# A helical minibinder against a HicB-like antitoxin

The surface covered by this 90-residue minibinder belonged to a bacterial HicB-like antitoxin domain-containing protein. It comprised β-strands bearing valine, serine and tyrosine side chains, a neighboring α-helix, and loops carrying several acidic residues. The binder met it with its second and fourth helices.

Target sequence: MHKLTYFAVFEPVATGYSVYFPDIPGCVSYGEDFEEAQKQAADALGLHLYGMEKDGDEIPTPSKVPQVDTETAPGYIISPVSIFPSIVRNELDNRAVKTNLTIPAWLKEIAEAQGVNYSKIFQSALMDYLGIKTK

Starting binder sequence: SELQRELQRLLREFARIGRRPDVTNDDFNIIHRKVSNQMQKVSRSGEAVAILEEAVAFLQEFLRDPTLTERVRVRANNIIREARPLFRRQ

This is the structural model for those sequences.
């Protein structure tokens, strides 16, 4: 299982820490304390890299020596943050998103009597309509 | 230009999201990445300085809103910080 590790810079702010990744412009986070900032940084890294993969962007190579921005507040902390892209991808690809639908009352009554799984039927029908096939 | 209009659109969306009390860190991560990507595209154009200066000015004006939470201020300041080295790559 492949692991990616990038250094994050935890910059003190009025309450908590601002987080940025020197190697990944635009990947930032925030936490009200260091522990929260660490958790949020990992989530931000995973989501950002996932978005880059979806867009076809080249994933930046981690630097061995992070380049800290000269405007970073004093008292910053440098810490590695690791993610497993395959775990992140699986979580994000399979995350259910709520969709509100309405159907005629007569149809709902029949479906309820048969114990229909609306979500499963809708997903299958939508995939068929879009020409998306699963194995 | 299309580059300018798209960056303006993304920054307005960022500001709109930032003024909502219920927005999540995930929502910010998505819009922030879109802004960063657009700034990178702008940096490769002949209009980079003008467009990026406009973006920084927008965010500096946005930051004058005293009702913004620390999370929002941090995000806006990080975008401004990202923009500065892109001027130097001209």

All structures and binding effects described here came from computation rather than measurement. Each step applied one or two substitutions to the running best, and only an improved variant was carried forward.

## The strand face and the neighboring helix

In step 1, Val74→Gln probably left the binder holding the target far less tightly, according to the prediction. Val74, in helix 4, had rested against target Val13, Ser18 and Tyr30, whereas the glutamine variant could not be placed reliably on the target. A longer, polar side chain presumably fitted poorly in this largely nonpolar site.

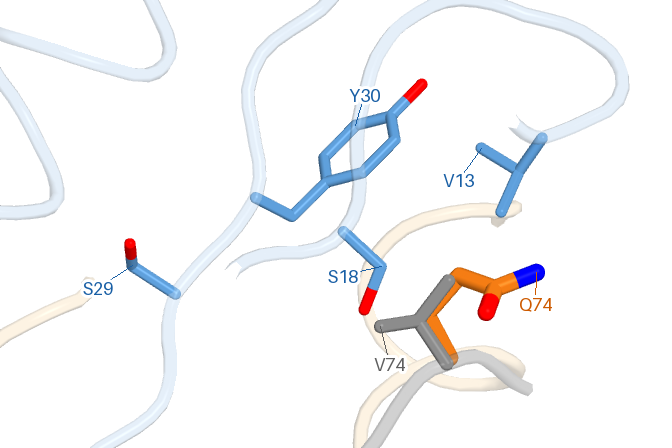
Val74→Gln, with the old side chain in gray, the new one in orange, and target Val13, Ser18, Ser29 and Tyr30 in blue. Here and below, any dashes link polar atoms that lie close in one sampled model; the description keeps to bonds found in a majority of the models.

Following Gln40→Tyr/Arg71→Leu in step 2, the binder was predicted to bind about as tightly as the running best. Binder position 40, in helix 2, made no lasting target contact with either side chain. In helix 4, Leu71 lay against target Tyr30 as arginine had, suggesting that this contact did not require a positive charge.

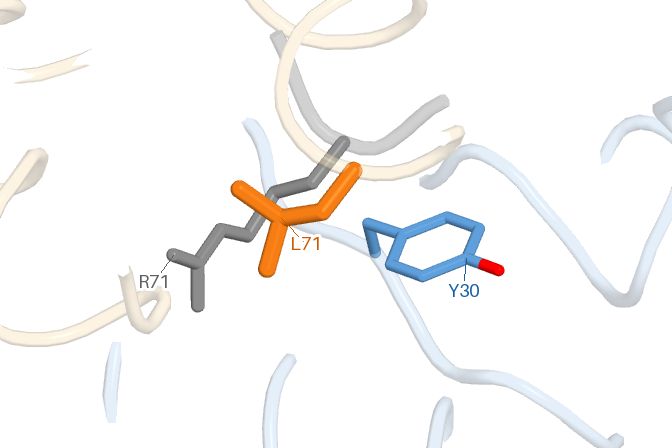
Arg71→Leu beside target Tyr30.

Given Asp26→Arg in step 3, the variant was expected to roughly equal the running best. This helix 2 position exchanged a salt bridge with target Arg95 for one with target Asp43 and still touched target Leu47. Either charge found a partner, which may explain why the reversal mattered little.

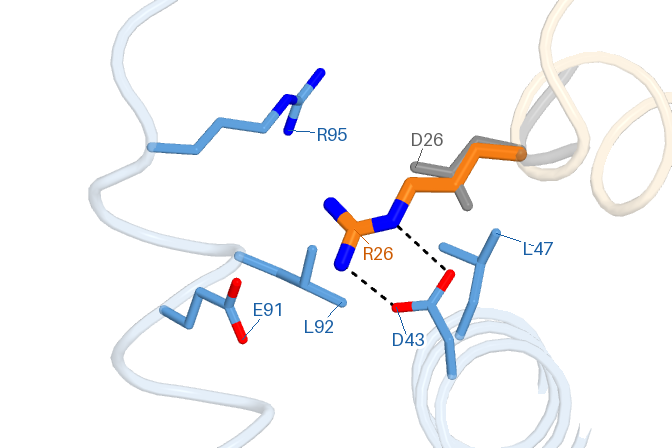
Asp26→Arg among target Asp43, Leu47 and Arg95.

Step 4 modeled Asn78→Asp, which appeared to impair binding. In helix 4, both side chains hydrogen-bonded to target Ser18 and contacted target Val28, although binder Glu70 lost its contact with target Val13. Aspartate has nearly the shape of asparagine, so the likely cost was partly burying a charge where a neutral amide had served.

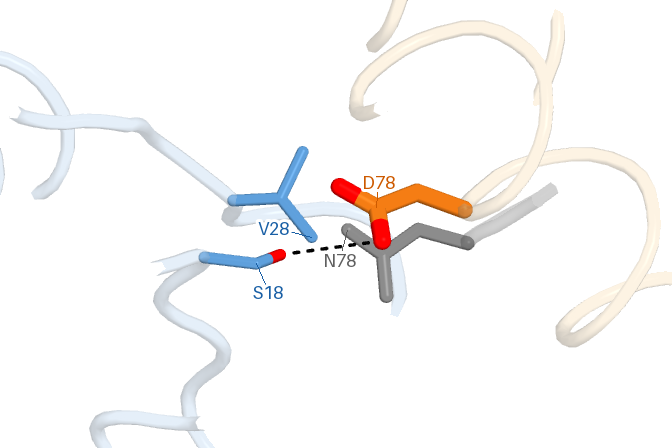
Asn78→Asp beside target Ser18 and Val28.

In step 5, Ser36→Ala/Arg71→Met probably left predicted affinity about where it was. Position 36, in helix 2, only grazed the loop around target Gly26 before and after. Methionine preserved the contact with target Tyr30, plausibly by standing in for the hydrocarbon portion of arginine. The starting design remained the running best.

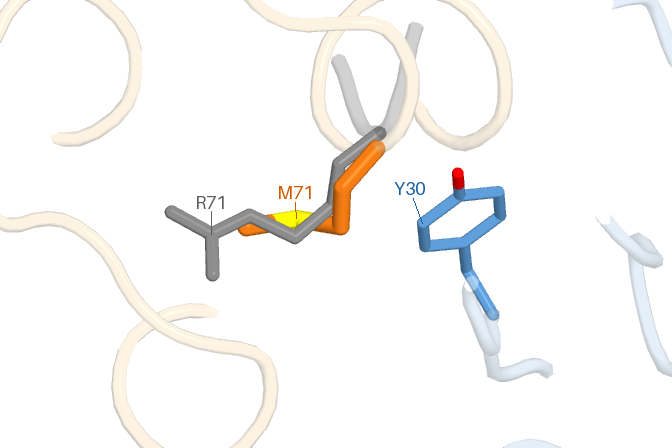
Arg71→Met beside target Tyr30.

Following Arg75→Phe in step 6, the binder was predicted to bind far more tightly. Arg75, in helix 4, had touched target Val28 and hydrogen-bonded to its backbone. Phenylalanine gave up that bond but covered both Val28 and Ser29, and binder Asn25 gained a hydrogen bond to that serine. A flat, nonpolar ring probably buried the strand surface more favorably than a flexible, charged chain. This variant became the running best.

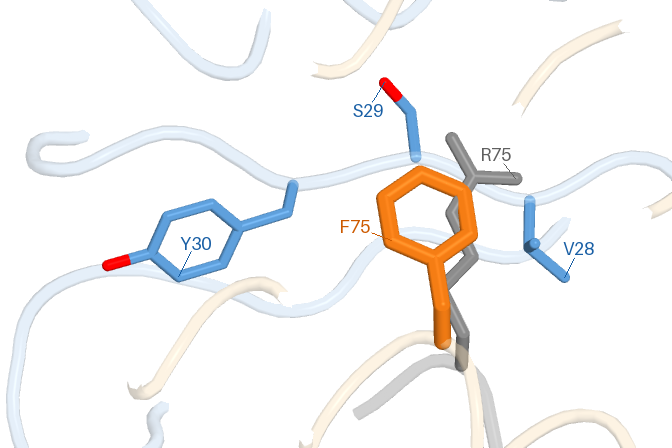
Arg75→Phe beside target Val28, Ser29 and Tyr30.

## The loops bordering the strands

Given Pro85→Gln in step 7, the variant was expected to surpass the running best. Proline had made no stable target contact, whereas glutamine hydrogen-bonded to target Asp69. Binder Arg81 gained a salt bridge to Asp69 and a contact with target Tyr20, while binder Arg84 lost its salt bridge to target Glu71. The new polar network may have been responsible, and removing proline may also have steadied the end of helix 4. Gln85 was carried forward with Phe75.

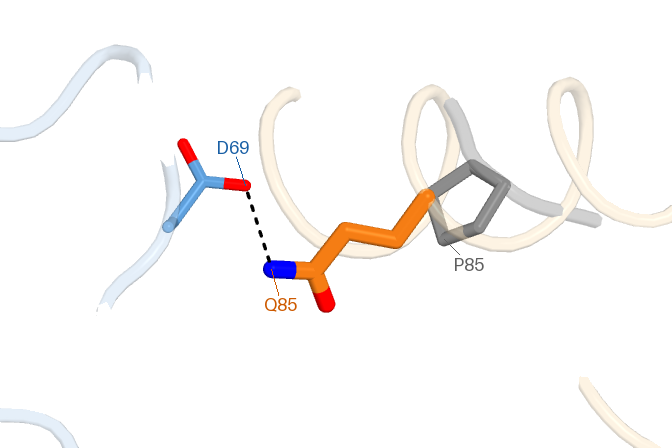
Pro85→Gln beside target Asp69.

Step 8 modeled Arg71→Glu, which appeared to impair binding severely. Glutamate still lay against target Tyr30, but it brought a negative charge into the neighborhood of target Glu32 and Glu36. Because uncharged replacements had been tolerated, repulsion was a likelier explanation than the loss of arginine itself.

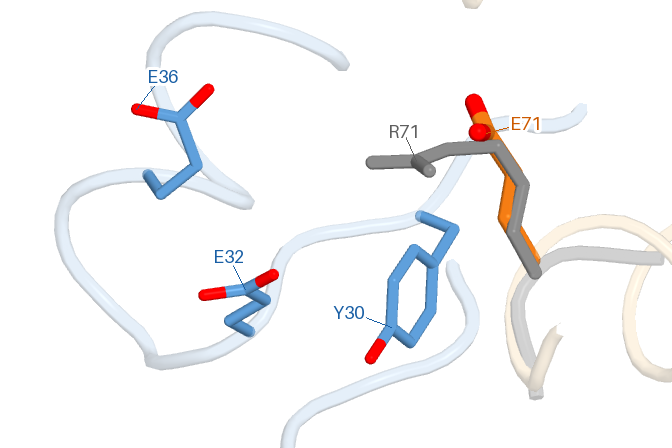
Arg71→Glu near target Tyr30, Glu32 and Glu36.

In step 9, Glu82→Arg probably left computed binding just as tight. Glu82, in helix 4, had leaned on target Pro25, and arginine only brushed Pro25 and Gly26. Binder Arg81 also lost its contacts with target Tyr20 and Asp69, which suggested that these were not essential. Glu82 was retained.

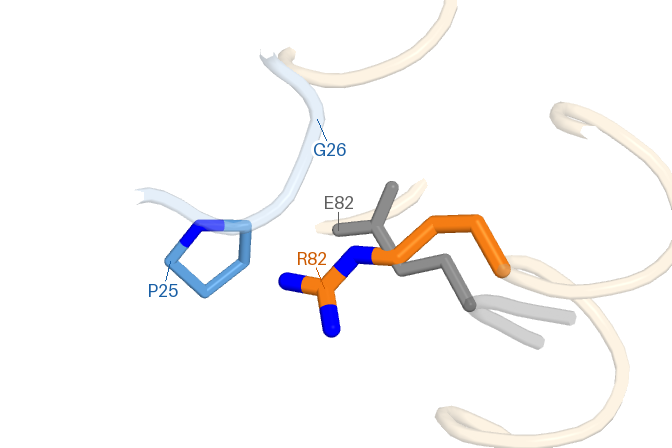
Glu82→Arg near target Pro25 and Gly26.

Following Asn25→Gln/Asn37→Lys in step 10, both in helix 2, the binder was predicted to bind about as tightly as the running best. Gln25 kept the hydrogen bonds to target Ser29 and the Tyr30 backbone, but its bond to target Gln40 became a simple packing contact. Lys37 formed salt bridges with target Asp55 and Asp57, where asparagine had scarcely reached Asp55. The two effects may have been small or may have canceled, and the pair was not carried forward.

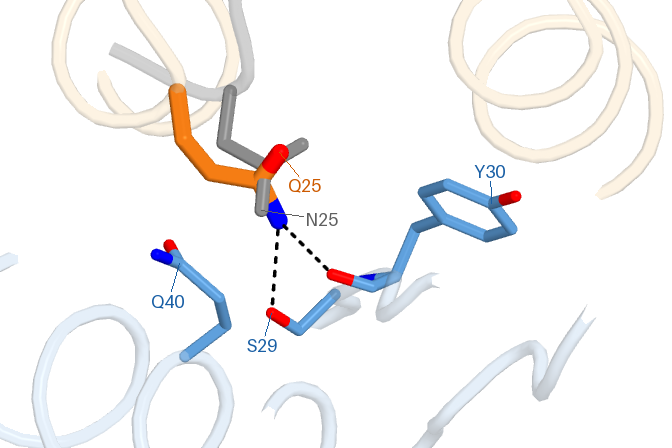
Asn25→Gln among target Ser29, Tyr30 and Gln40.

## Around target Tyr30 and along helix 4

Given Val74→Ile in step 11, the variant was expected to fall short of the running best. Isoleucine touched the same target residues, Val13, Ser18 and Tyr30, but binder Glu70 shifted from target Val13 and Tyr30 toward Thr15. Together with the glutamine result, this suggested a snug site with little room for even one extra carbon.

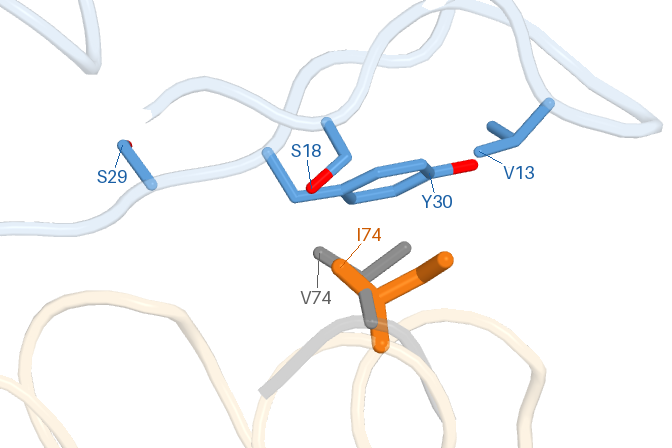
Val74→Ile among target Val13, Ser18, Ser29 and Tyr30.

Step 12 modeled Arg71→Lys, which appeared to leave binding essentially unaffected. Lysine kept both the positive charge and the contact with target Tyr30, consistent with a position that accepted various side chains provided they were not acidic. Arginine stayed in place.

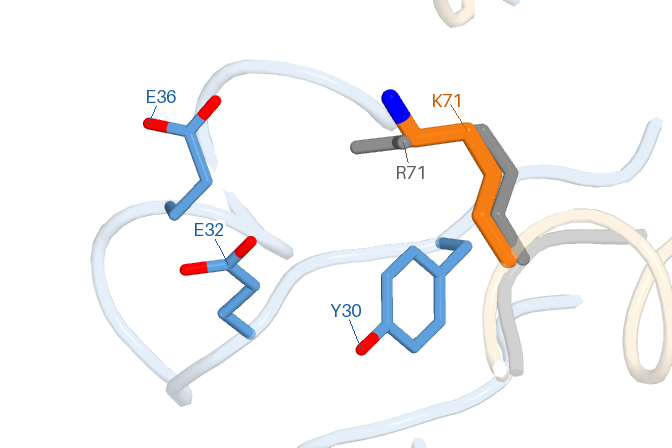
Arg71→Lys near target Tyr30, Glu32 and Glu36.

In step 13, Asn25→Met/Arg71→Leu probably left the modeled complex less tightly bound. Met25 touched target Gln40 but lost asparagine's hydrogen bonds to Ser29, Gln40 and the Tyr30 backbone, while Leu71 maintained the packing against Tyr30. The earlier tolerance of Leu71 pointed toward position 25, although Met25 was not tested alone.

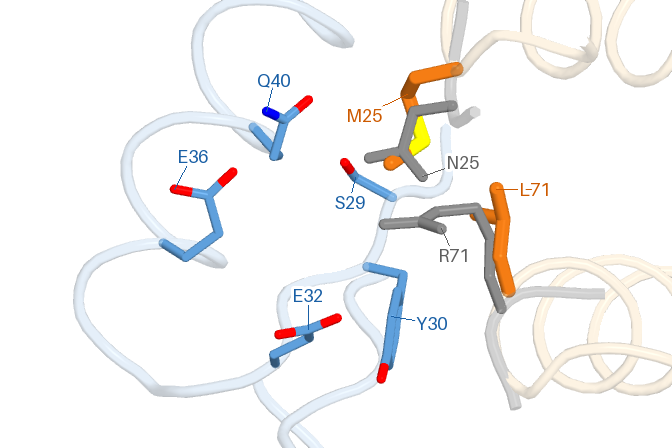
Asn25→Met/Arg71→Leu near target Ser29, Tyr30, Glu32, Glu36 and Gln40.

Following Ile79→Leu in step 14, the binder was predicted to match the running best. Neither isomer made persistent contact with the target from this helix 4 position, so the exchange presumably had little to act on. Ile79 was retained.

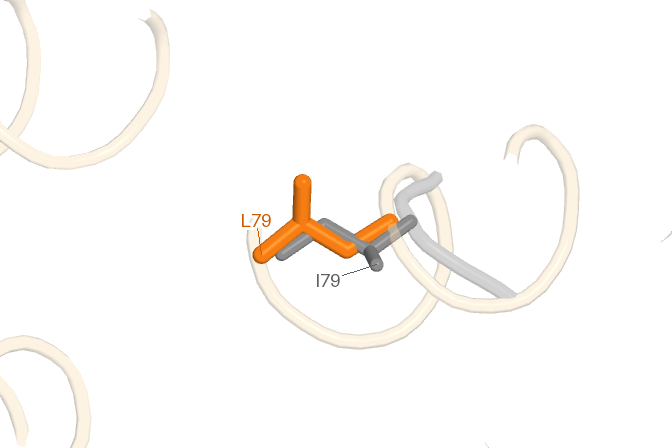
Ile79→Leu, with no target residue close enough to be drawn.

Given Asn25→Leu/Arg71→Met in step 15, the variant was expected to bind less well than the running best. Met71 still contacted target Tyr30, and Leu25 rested on target Gln40 without any of the former hydrogen bonds. This second nonpolar replacement strengthened the inference that position 25 needed a polar side chain.

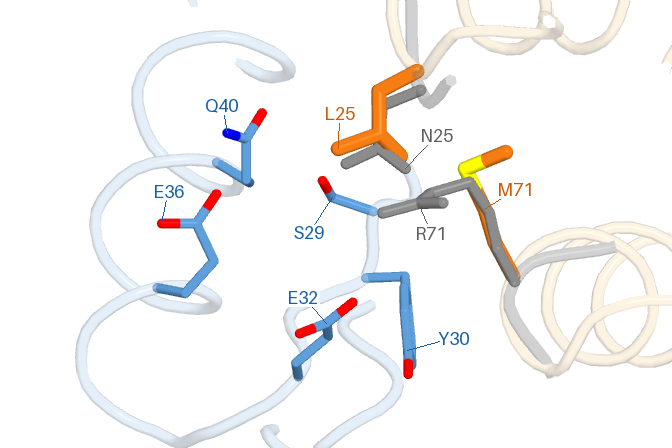
Asn25→Leu/Arg71→Met near target Ser29, Tyr30, Glu32, Glu36 and Gln40.

## The rim of the interface

Step 16 modeled Glu70→Tyr/Gln85→Tyr, which appeared to impair binding. Near the start of helix 4, Tyr70 kept glutamate's contacts with target Val13, Ala14 and Tyr30 and added Thr15. Tyr85, however, lost the hydrogen bond to target Asp69, and binder Val74 parted from target Val13. Either loss could have contributed, and the two substitutions were not separated.

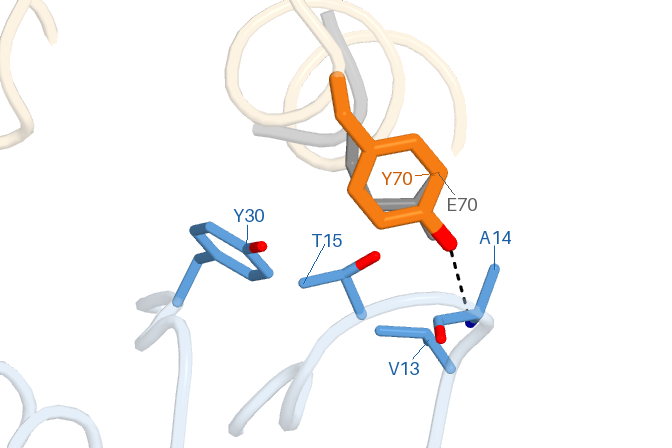
Glu70→Tyr among target Val13, Ala14, Thr15 and Tyr30.

In step 17, His32→Val/Asn37→Lys probably left the binder holding the target more tightly, by prediction. In helix 2, His32 had contacted target Gly26 and Val28 and hydrogen-bonded to the Gly26 backbone, whereas valine only skimmed these residues. Binder Ser36 and Glu82 gained hydrogen bonds to the backbones of target Pro25 and Gly26, respectively, and Lys37 paired with target Asp55 and Asp57.

The smaller valine may have let the loop settle against the binder while lysine complemented the acidic patch. Neither could take sole credit, particularly as the same salt bridges had brought no net gain in step 10. Both substitutions entered the running best.

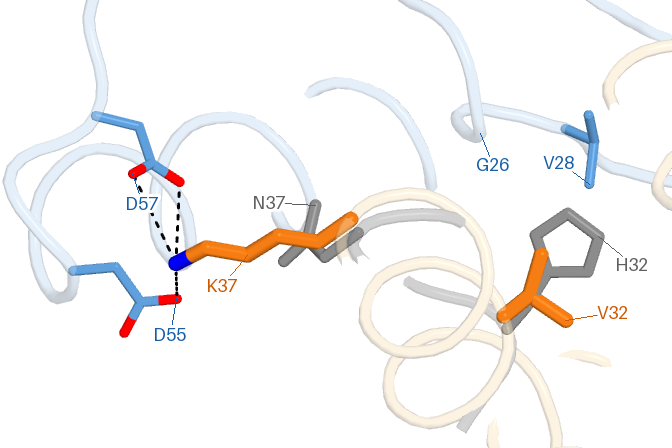
His32→Val/Asn37→Lys near target Gly26, Val28, Asp55 and Asp57.

Following Glu70→Met in step 18, the binder was predicted to bind about as tightly as the running best. Methionine kept the packing against target Val13, Ala14 and Tyr30 but lost the hydrogen bond to the Ala14 backbone. Covering this patch seemed to matter more than that bond or the charge, and Glu70 was retained.

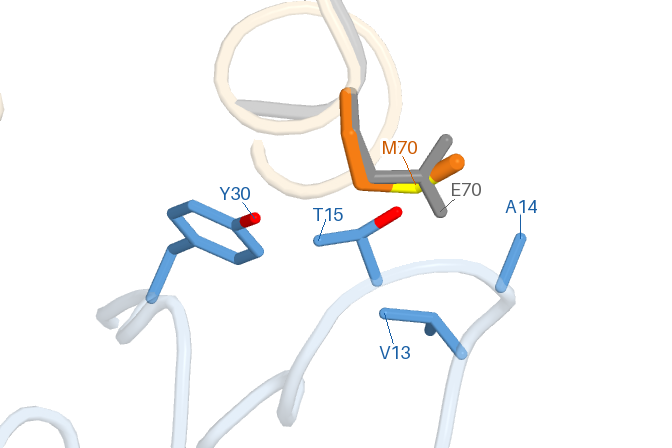
Glu70→Met among target Val13, Ala14, Thr15 and Tyr30.

## The whole interface

The best design in the series came from step 17 and carried His32→Val/Asn37→Lys/Arg75→Phe/Pro85→Gln. Its interface was modeled with confidence, and it was predicted to bind far better than the starting design.

Final binder sequence: SELQRELQRLLREFARIGRRPDVTNDDFNIIVRKVSKQMQKVSRSGEAVAILEEAVAFLQEFLRDPTLTERVRVFANNIIREARQLFRRQ

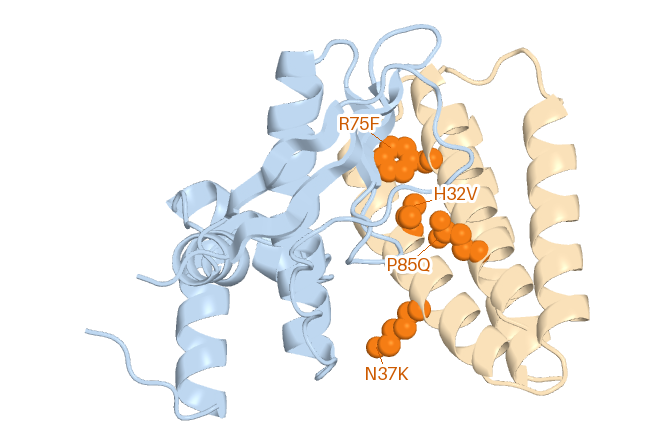
The final complex, with the target in pale blue, the binder in pale orange, and the side chains that differ from the start as orange spheres.

Along helix 4, the predictions favored close, uncharged packing on the target's strands: a compact valine at 74, an aromatic ring at 75, and a neutral amide at 78 facing target Ser18. At the margins, they favored glutamine at 85, reaching target Asp69, and accepted glutamate or methionine at 70 and a basic or aliphatic side chain at 71.

Along helix 2, they favored an amide at 25 to hydrogen-bond with target Ser29 and the Tyr30 backbone. They also favored valine at 32 combined with lysine at 37, which joined binder Arg33 opposite target Asp55 and Asp57.

The predictions argued against a negative charge at binder position 71 or 78 and against side chains larger than valine at 74. On the less direct evidence of paired substitutions, they also disfavored a nonpolar residue at 25 and tyrosines at 70 and 85 together.